Our target was signal peptidase I from Actinomycetes: MAWWIRVTVRGHSMSPTLHDGQRLVARRLRRHPRRGDVIVFRVPDDELPHRIKRVAAVAGDPLPDWLAPALPGLSHVPPGHVAVVGDNPRSQDSRQLGLVDCRDVLGRVPGT

We began with this 64-residue minibinder: MKLKVKKDKNGITIQVFDGKRELAHAFIDKNAKVTSFRPFLSVFKNPEIKAQFFGAIKEAKEAQ

Every structure and outcome you will hear about was a computational prediction, and none came from an assay.

The site was mostly loops, with an acidic patch at the target's Asp45 and Asp46, a largely nonpolar stretch from Ala70 to Leu74, and a surface including Pro78, His81 and Leu97 to Leu99. The binder met it with strands and two helices. We call the best design so far the parent sequence, and each mutant was built on it and compared with it.

We started with Phe40 to Arg, and this mutant was predicted to be a better binder. In a binder loop, phenylalanine had rested against the target's Pro44 and Asp45. Arginine instead formed a salt bridge with Asp45, although the binder's Ser42 lost its hydrogen bond there. A positive charge probably suited that acidic patch better than a ring did. We kept the mutation.

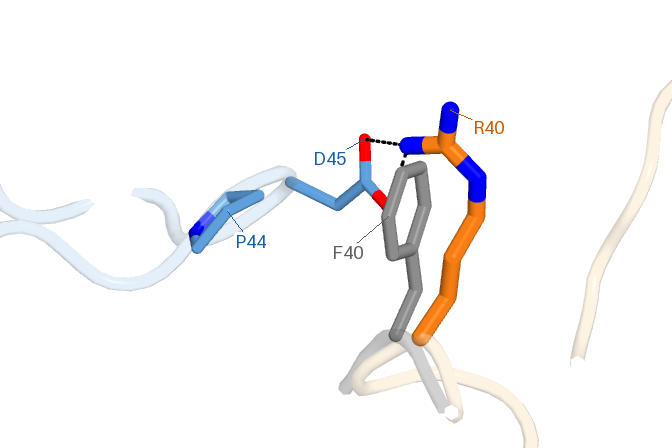
Phe40 to Arg beside the target's Pro44 and Asp45, with the old side chain gray, the new one orange and target residues blue. The close-ups each come from a single predicted structure, whose polar contacts are dashed; the text goes by what most predictions agree on, which may be fewer bonds.

Engineered into the parent sequence, Phe37 to Met greatly loosened predicted binding. From the binder's fourth strand, the ring had lain against the target's Leu74, Pro78, His81 and Leu99. Methionine retained Leu74, Leu99 and a backbone hydrogen bond to His81, but stopped packing against Pro78 and His81. A thin, flexible chain apparently could not replace a broad ring, so Phe37 stayed.

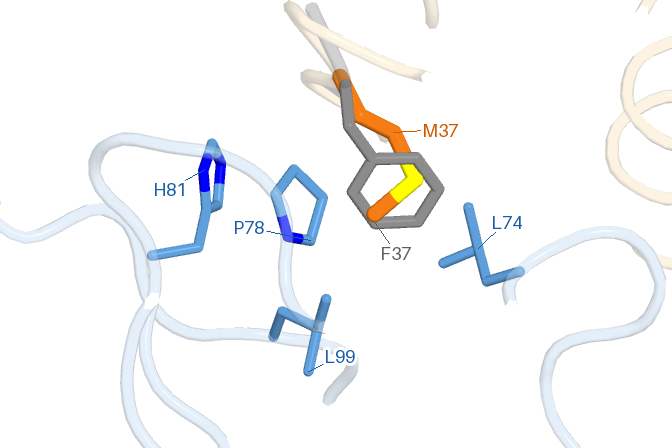
Phe37 to Met among the target's Leu74, Pro78, His81 and Leu99.

For Phe44 to Tyr, the model gave improved binding. On the binder's first helix, tyrosine still covered the target's Leu71, Leu97 and Gly98, but let go of Gln96, while the binder's Leu41 slipped off Leu97. The added hydroxyl made no evident hydrogen bond, so the contacts did not explain the gain. Tyr44 joined the parent sequence.

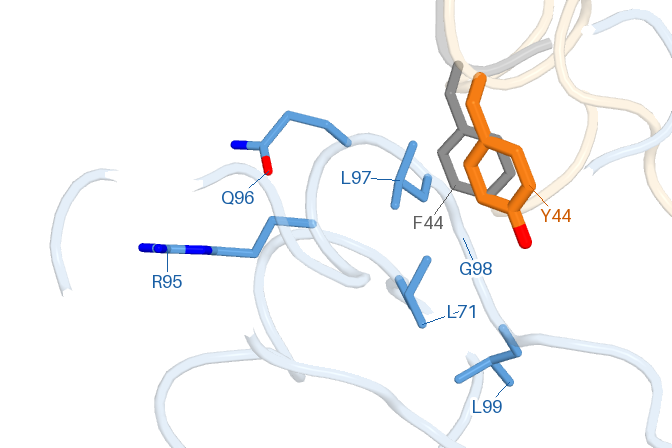
Phe44 to Tyr near the target's Leu71, Gln96, Leu97 and Gly98.

Phe17 to Lys, Arg38 to Gln, Ile57 to Leu and Glu59 to Lys together improved predicted affinity. Arg38 had sat close to the target's Arg103, and neutral glutamine removed that like-charge pairing. On the second helix, Leu57 reached the target's Leu74 as well as Gly73. Positions 17 and 59 had no steady contact, and the binder's Phe54 lost Leu74 while its Lys61 lost a hydrogen bond to Gly73. Charge relief and new packing were both plausible causes, but neither was isolated. We carried all four forward.

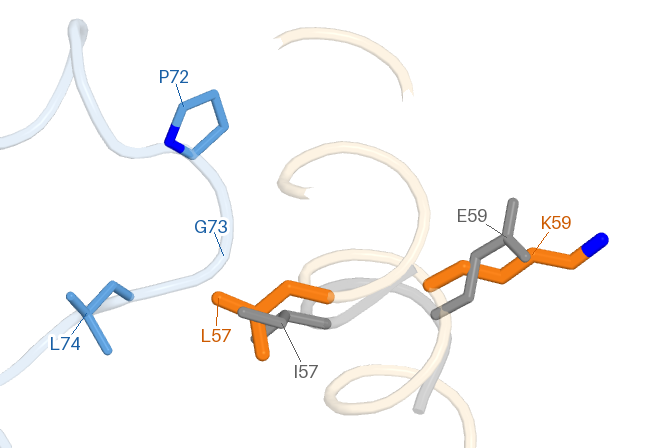
Ile57 to Leu and Glu59 to Lys, with the target's Pro72, Gly73 and Leu74.

The mutant with Ile14 to Val, Gln15 to Glu and Ala32 to Gly was expected to bind about as well as the parent sequence. None of these positions steadily touched the target. Elsewhere, the binder's Lys58 gained the target's Pro72 and its Val34 lost Pro78. We kept none of the three.

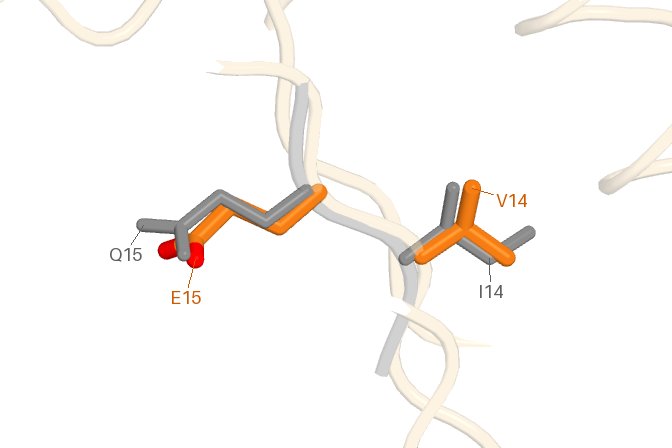
Ile14 to Val and Gln15 to Glu, with no target residue close enough to draw.

Introducing Phe37 to Ile, Tyr44 to Ala, Phe54 to Met and Ala63 to Arg sharply weakened modelled binding, and no reliable complex emerged. Position 63 had been clear of the target, but the other mutations removed aromatic rings, including Phe54's against the target's Leu71 and Pro72. Losing so much nonpolar surface was the likely cause, and the mutant was dropped.

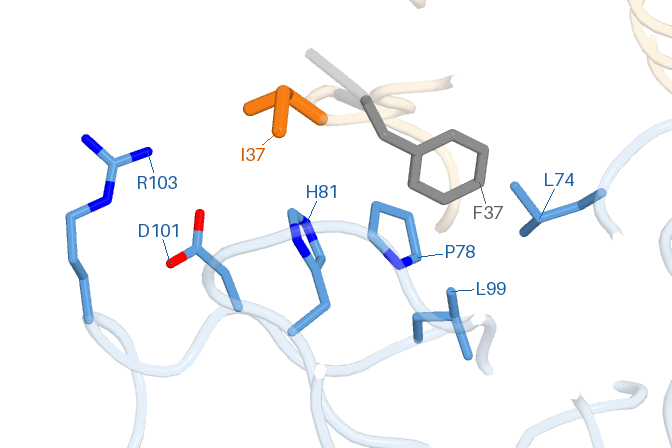
Phe37 to Ile laid onto the earlier design's pose, near the target's Leu74, Pro78, His81 and Leu99.

With Phe37 to Asp, Leu41 to Glu and Lys61 to Leu, the prediction was severely impaired binding, with no trustworthy placement. In the old pose, aspartate would have faced the target's Leu74 and Leu99, and glutamate its acidic Asp46. Leucine could not have made Lys61's hydrogen bond to the target's Ser75. Any of these might have contributed, and we kept none.

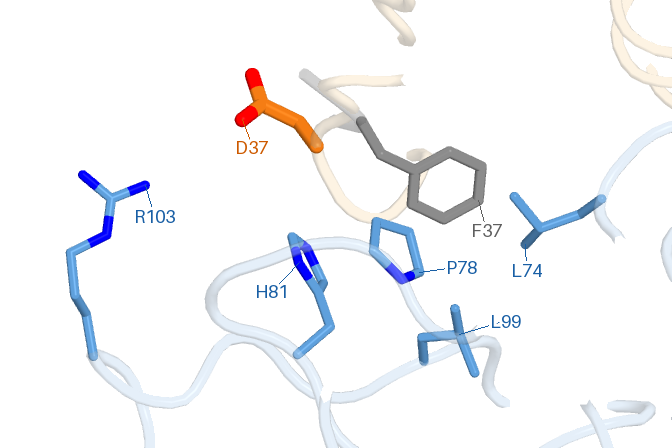
Phe37 to Asp laid onto the earlier design's pose, near the target's Leu74, Pro78, His81 and Leu99.

Phe37 to His, Gln38 to Phe, Tyr44 to Phe and Lys45 to Tyr greatly weakened computed affinity, and the binder's position became uncertain. Gln38 and Lys45 had only grazed the target, whereas Phe37 and Tyr44 had been well packed. That made the latter pair more suspect, without separating them. The parent sequence stood.

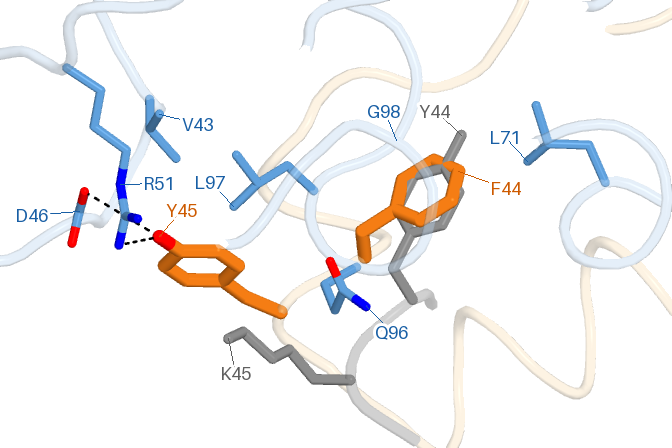
Tyr44 to Phe and Lys45 to Tyr, with target residues including Val43, Leu71, Leu97 and Gly98.

On its own, Phe37 to His made a far worse predicted binder. Histidine merely brushed the target's Leu74, His81 and Leu99, losing both Pro78 and the backbone hydrogen bond, although the binder's Lys61 regained its bond to Gly73. A smaller, more polar ring seemed inadequate for this largely nonpolar surface, and could have accounted for the previous result too. We retained Phe37.

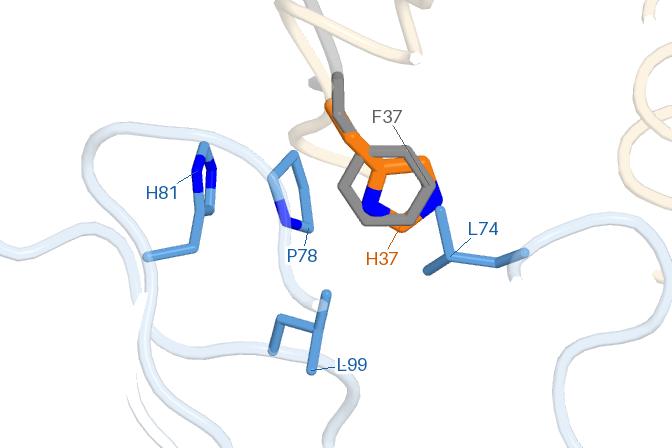
Phe37 to His among the target's Leu74, Pro78, His81 and Leu99.

Built in together, Phe37 to His, Leu41 to Glu, Lys45 to Tyr and Leu57 to Phe drastically loosened predicted binding and left no dependable pose. Leu41 had touched the target's Val43 and Asp46, and Leu57 its Gly73 and Leu74. Because histidine alone had been so costly, we learned little about its companions, and set the mutant aside.

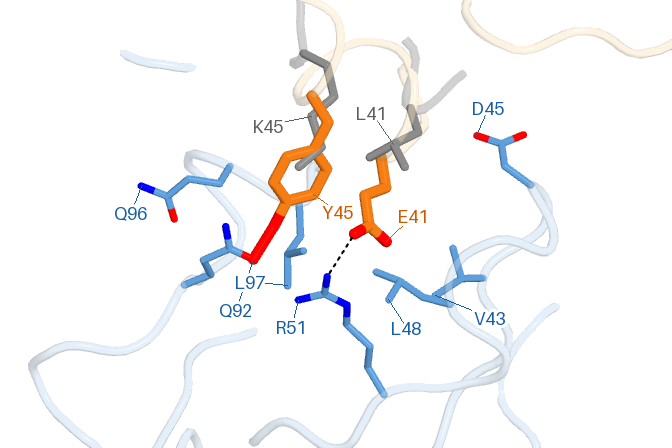
Leu41 to Glu and Lys45 to Tyr, with target residues including Val43, Asp45, Gln92 and Leu97.

For Arg21 to Thr, Leu41 to Ala and Lys61 to Arg, the model showed essentially unaltered binding. Threonine gave up a faint contact with the target's Asp45, alanine only skimmed Val43 and Pro44, and Arg40's salt bridge disappeared. Meanwhile, Arg61 held the target's Ser75 and added a hydrogen bond to Gly73's backbone, and the binder's Phe54 regained Leu74. Gains may have offset losses, but Leu41 did not appear essential. The parent sequence was unchanged.

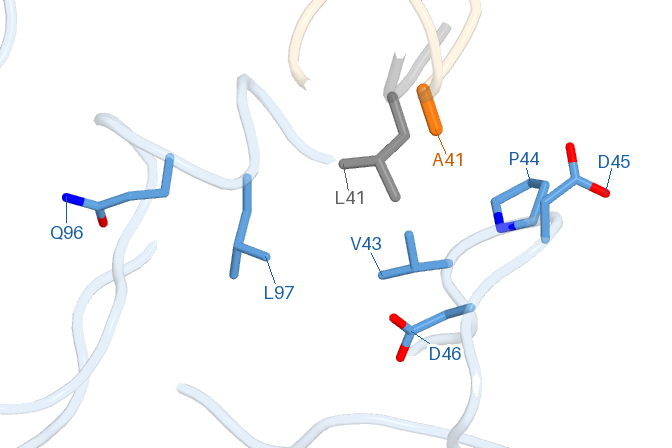
Leu41 to Ala near the target's Val43, Pro44, Asp45 and Asp46.

Ile14 to Val, Ala32 to Gly and Pro39 to Val raised predicted affinity. None steadily contacted the target, yet the binder's Gln38 gained a hydrogen bond to Asp101 and its Phe54 reached Leu74, while its Val34 left Pro78. The first two mutations had appeared in a neutral mutant, so replacing proline may have let the fourth strand settle differently, though it was never tried alone. All three were kept.

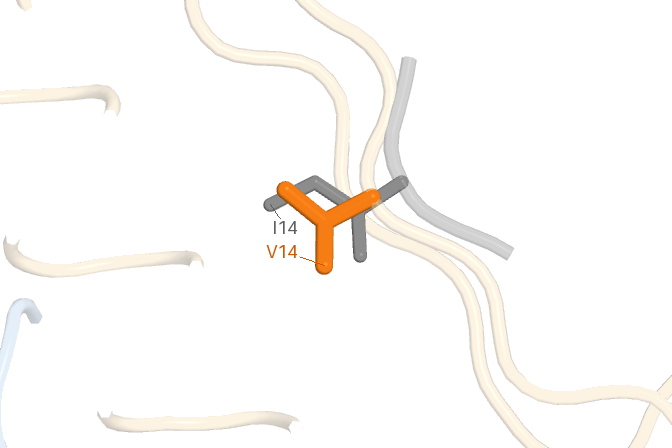
Ile14 to Val, with no target residue close enough to draw.

The mutant with Leu41 to Arg, Tyr44 to Gln and Leu57 to Ile was expected to bind far worse. Arg41 formed a salt bridge with the target's Asp46, but left Leu97 and approached the positive Arg51. Gln44 lost the target's Leu71 and Leu97, Ile57 lost Leu74, and Lys50's hydrogen bond to Ala70 vanished. The new salt bridge apparently could not compensate, and we discarded the mutant.

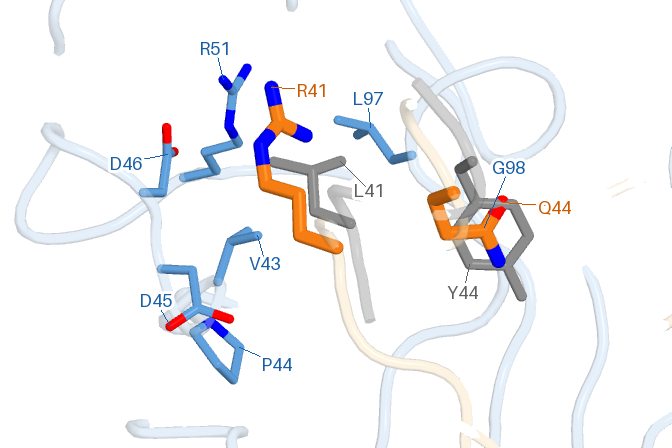
Leu41 to Arg and Tyr44 to Gln, with target residues including Val43, Asp46, Arg51 and Leu97.

Placed in the parent sequence, Phe54 to Asn severely weakened computed binding and gave no credible complex. From the second helix, the ring had covered the target's Leu71, Pro72 and Leu74. A short polar amide presumably could not fill that greasy space, so Phe54 remained.

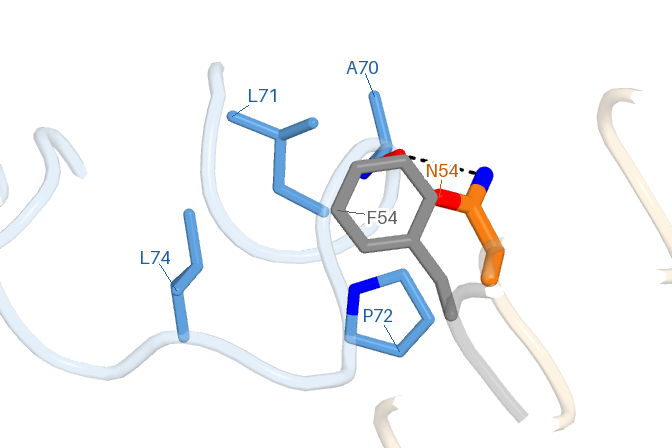
Phe54 to Asn beside the target's Ala70, Leu71, Pro72 and Leu74.

For Tyr44 to Phe, Phe54 to Leu and Leu57 to Ile, the model returned greatly impaired binding. Phe44 retained tyrosine's partners and added the target's Gln96, and the binder's Ser42 regained Asp45. However, Leu54 and Ile57 both lost the target's Leu74, and hydrogen bonds to Ala70 and Ser75 disappeared. This suggested a looser second helix, though two of the mutations also reversed changes from earlier improved mutants. None was kept.

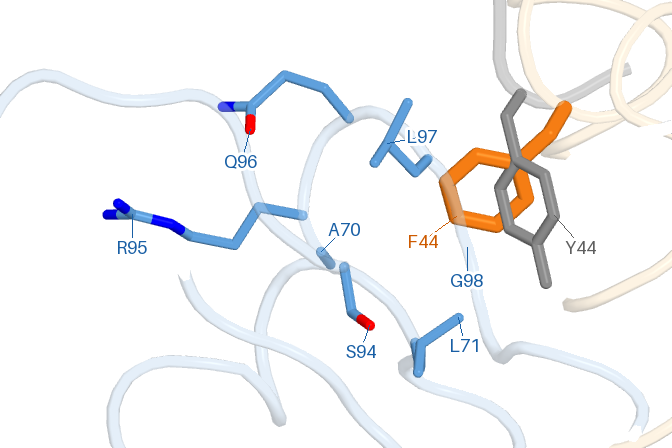
Tyr44 to Phe near the target's Leu71, Gln96, Leu97 and Gly98.

Lys50 to Arg left predicted affinity about as it was. Arginine preserved the hydrogen bond to the target's Ala70 backbone and added one to Arg95's, while the binder's Phe54 lost Leu74. Either long, basic side chain seemed to serve, and Lys50 stayed.

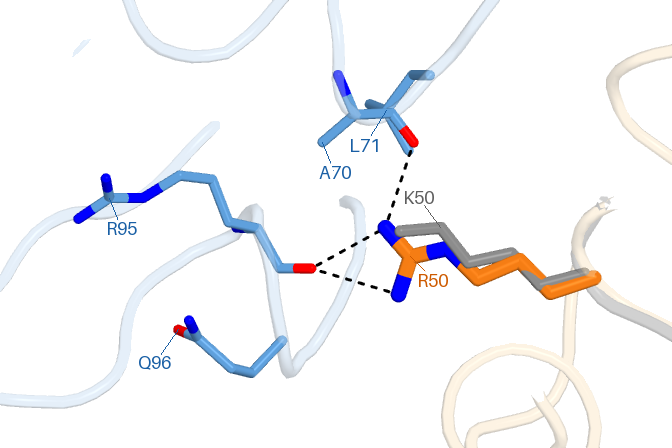
Lys50 to Arg near the target's Ala70 and Arg95.

The best design overall therefore carried Val14, Lys17, Gly32, Gln38, Val39, Arg40, Tyr44, Leu57 and Lys59. It had a confidently modelled interface and was predicted to bind far better than our starting point.

Its sequence was: MKLKVKKDKNGITVQVKDGKRELAHAFIDKNGKVTSFQVRLSVYKNPEIKAQFFGALKKAKEAQ

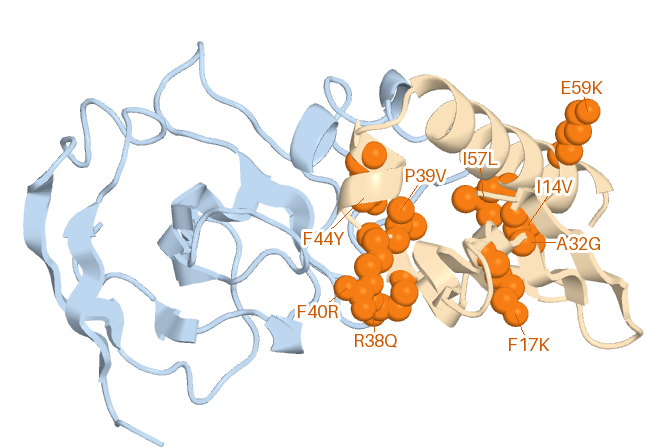
The whole final complex, with the target pale blue, the binder pale orange and side chains that differ from the start as orange spheres.

So what did this target want? The predictions favored an aromatic core on the binder: Phe37 against the target's Leu74, Pro78, His81 and Leu99, Phe54 over Leu71, Pro72 and Leu74, and Tyr44 against Leu71, Leu97 and Gly98. Around that core, they favored Arg40 facing the target's Asp45, and accepted lysine or arginine at binder positions 50 and 61. Leu57 reaching the target's Leu74, neutral Gln38 near its Asp101 and Arg103, and Val39 were supported only in combinations. Above all, the predictions argued against smaller or more polar replacements for those three rings, since every mutant carrying one was computed to bind far worse.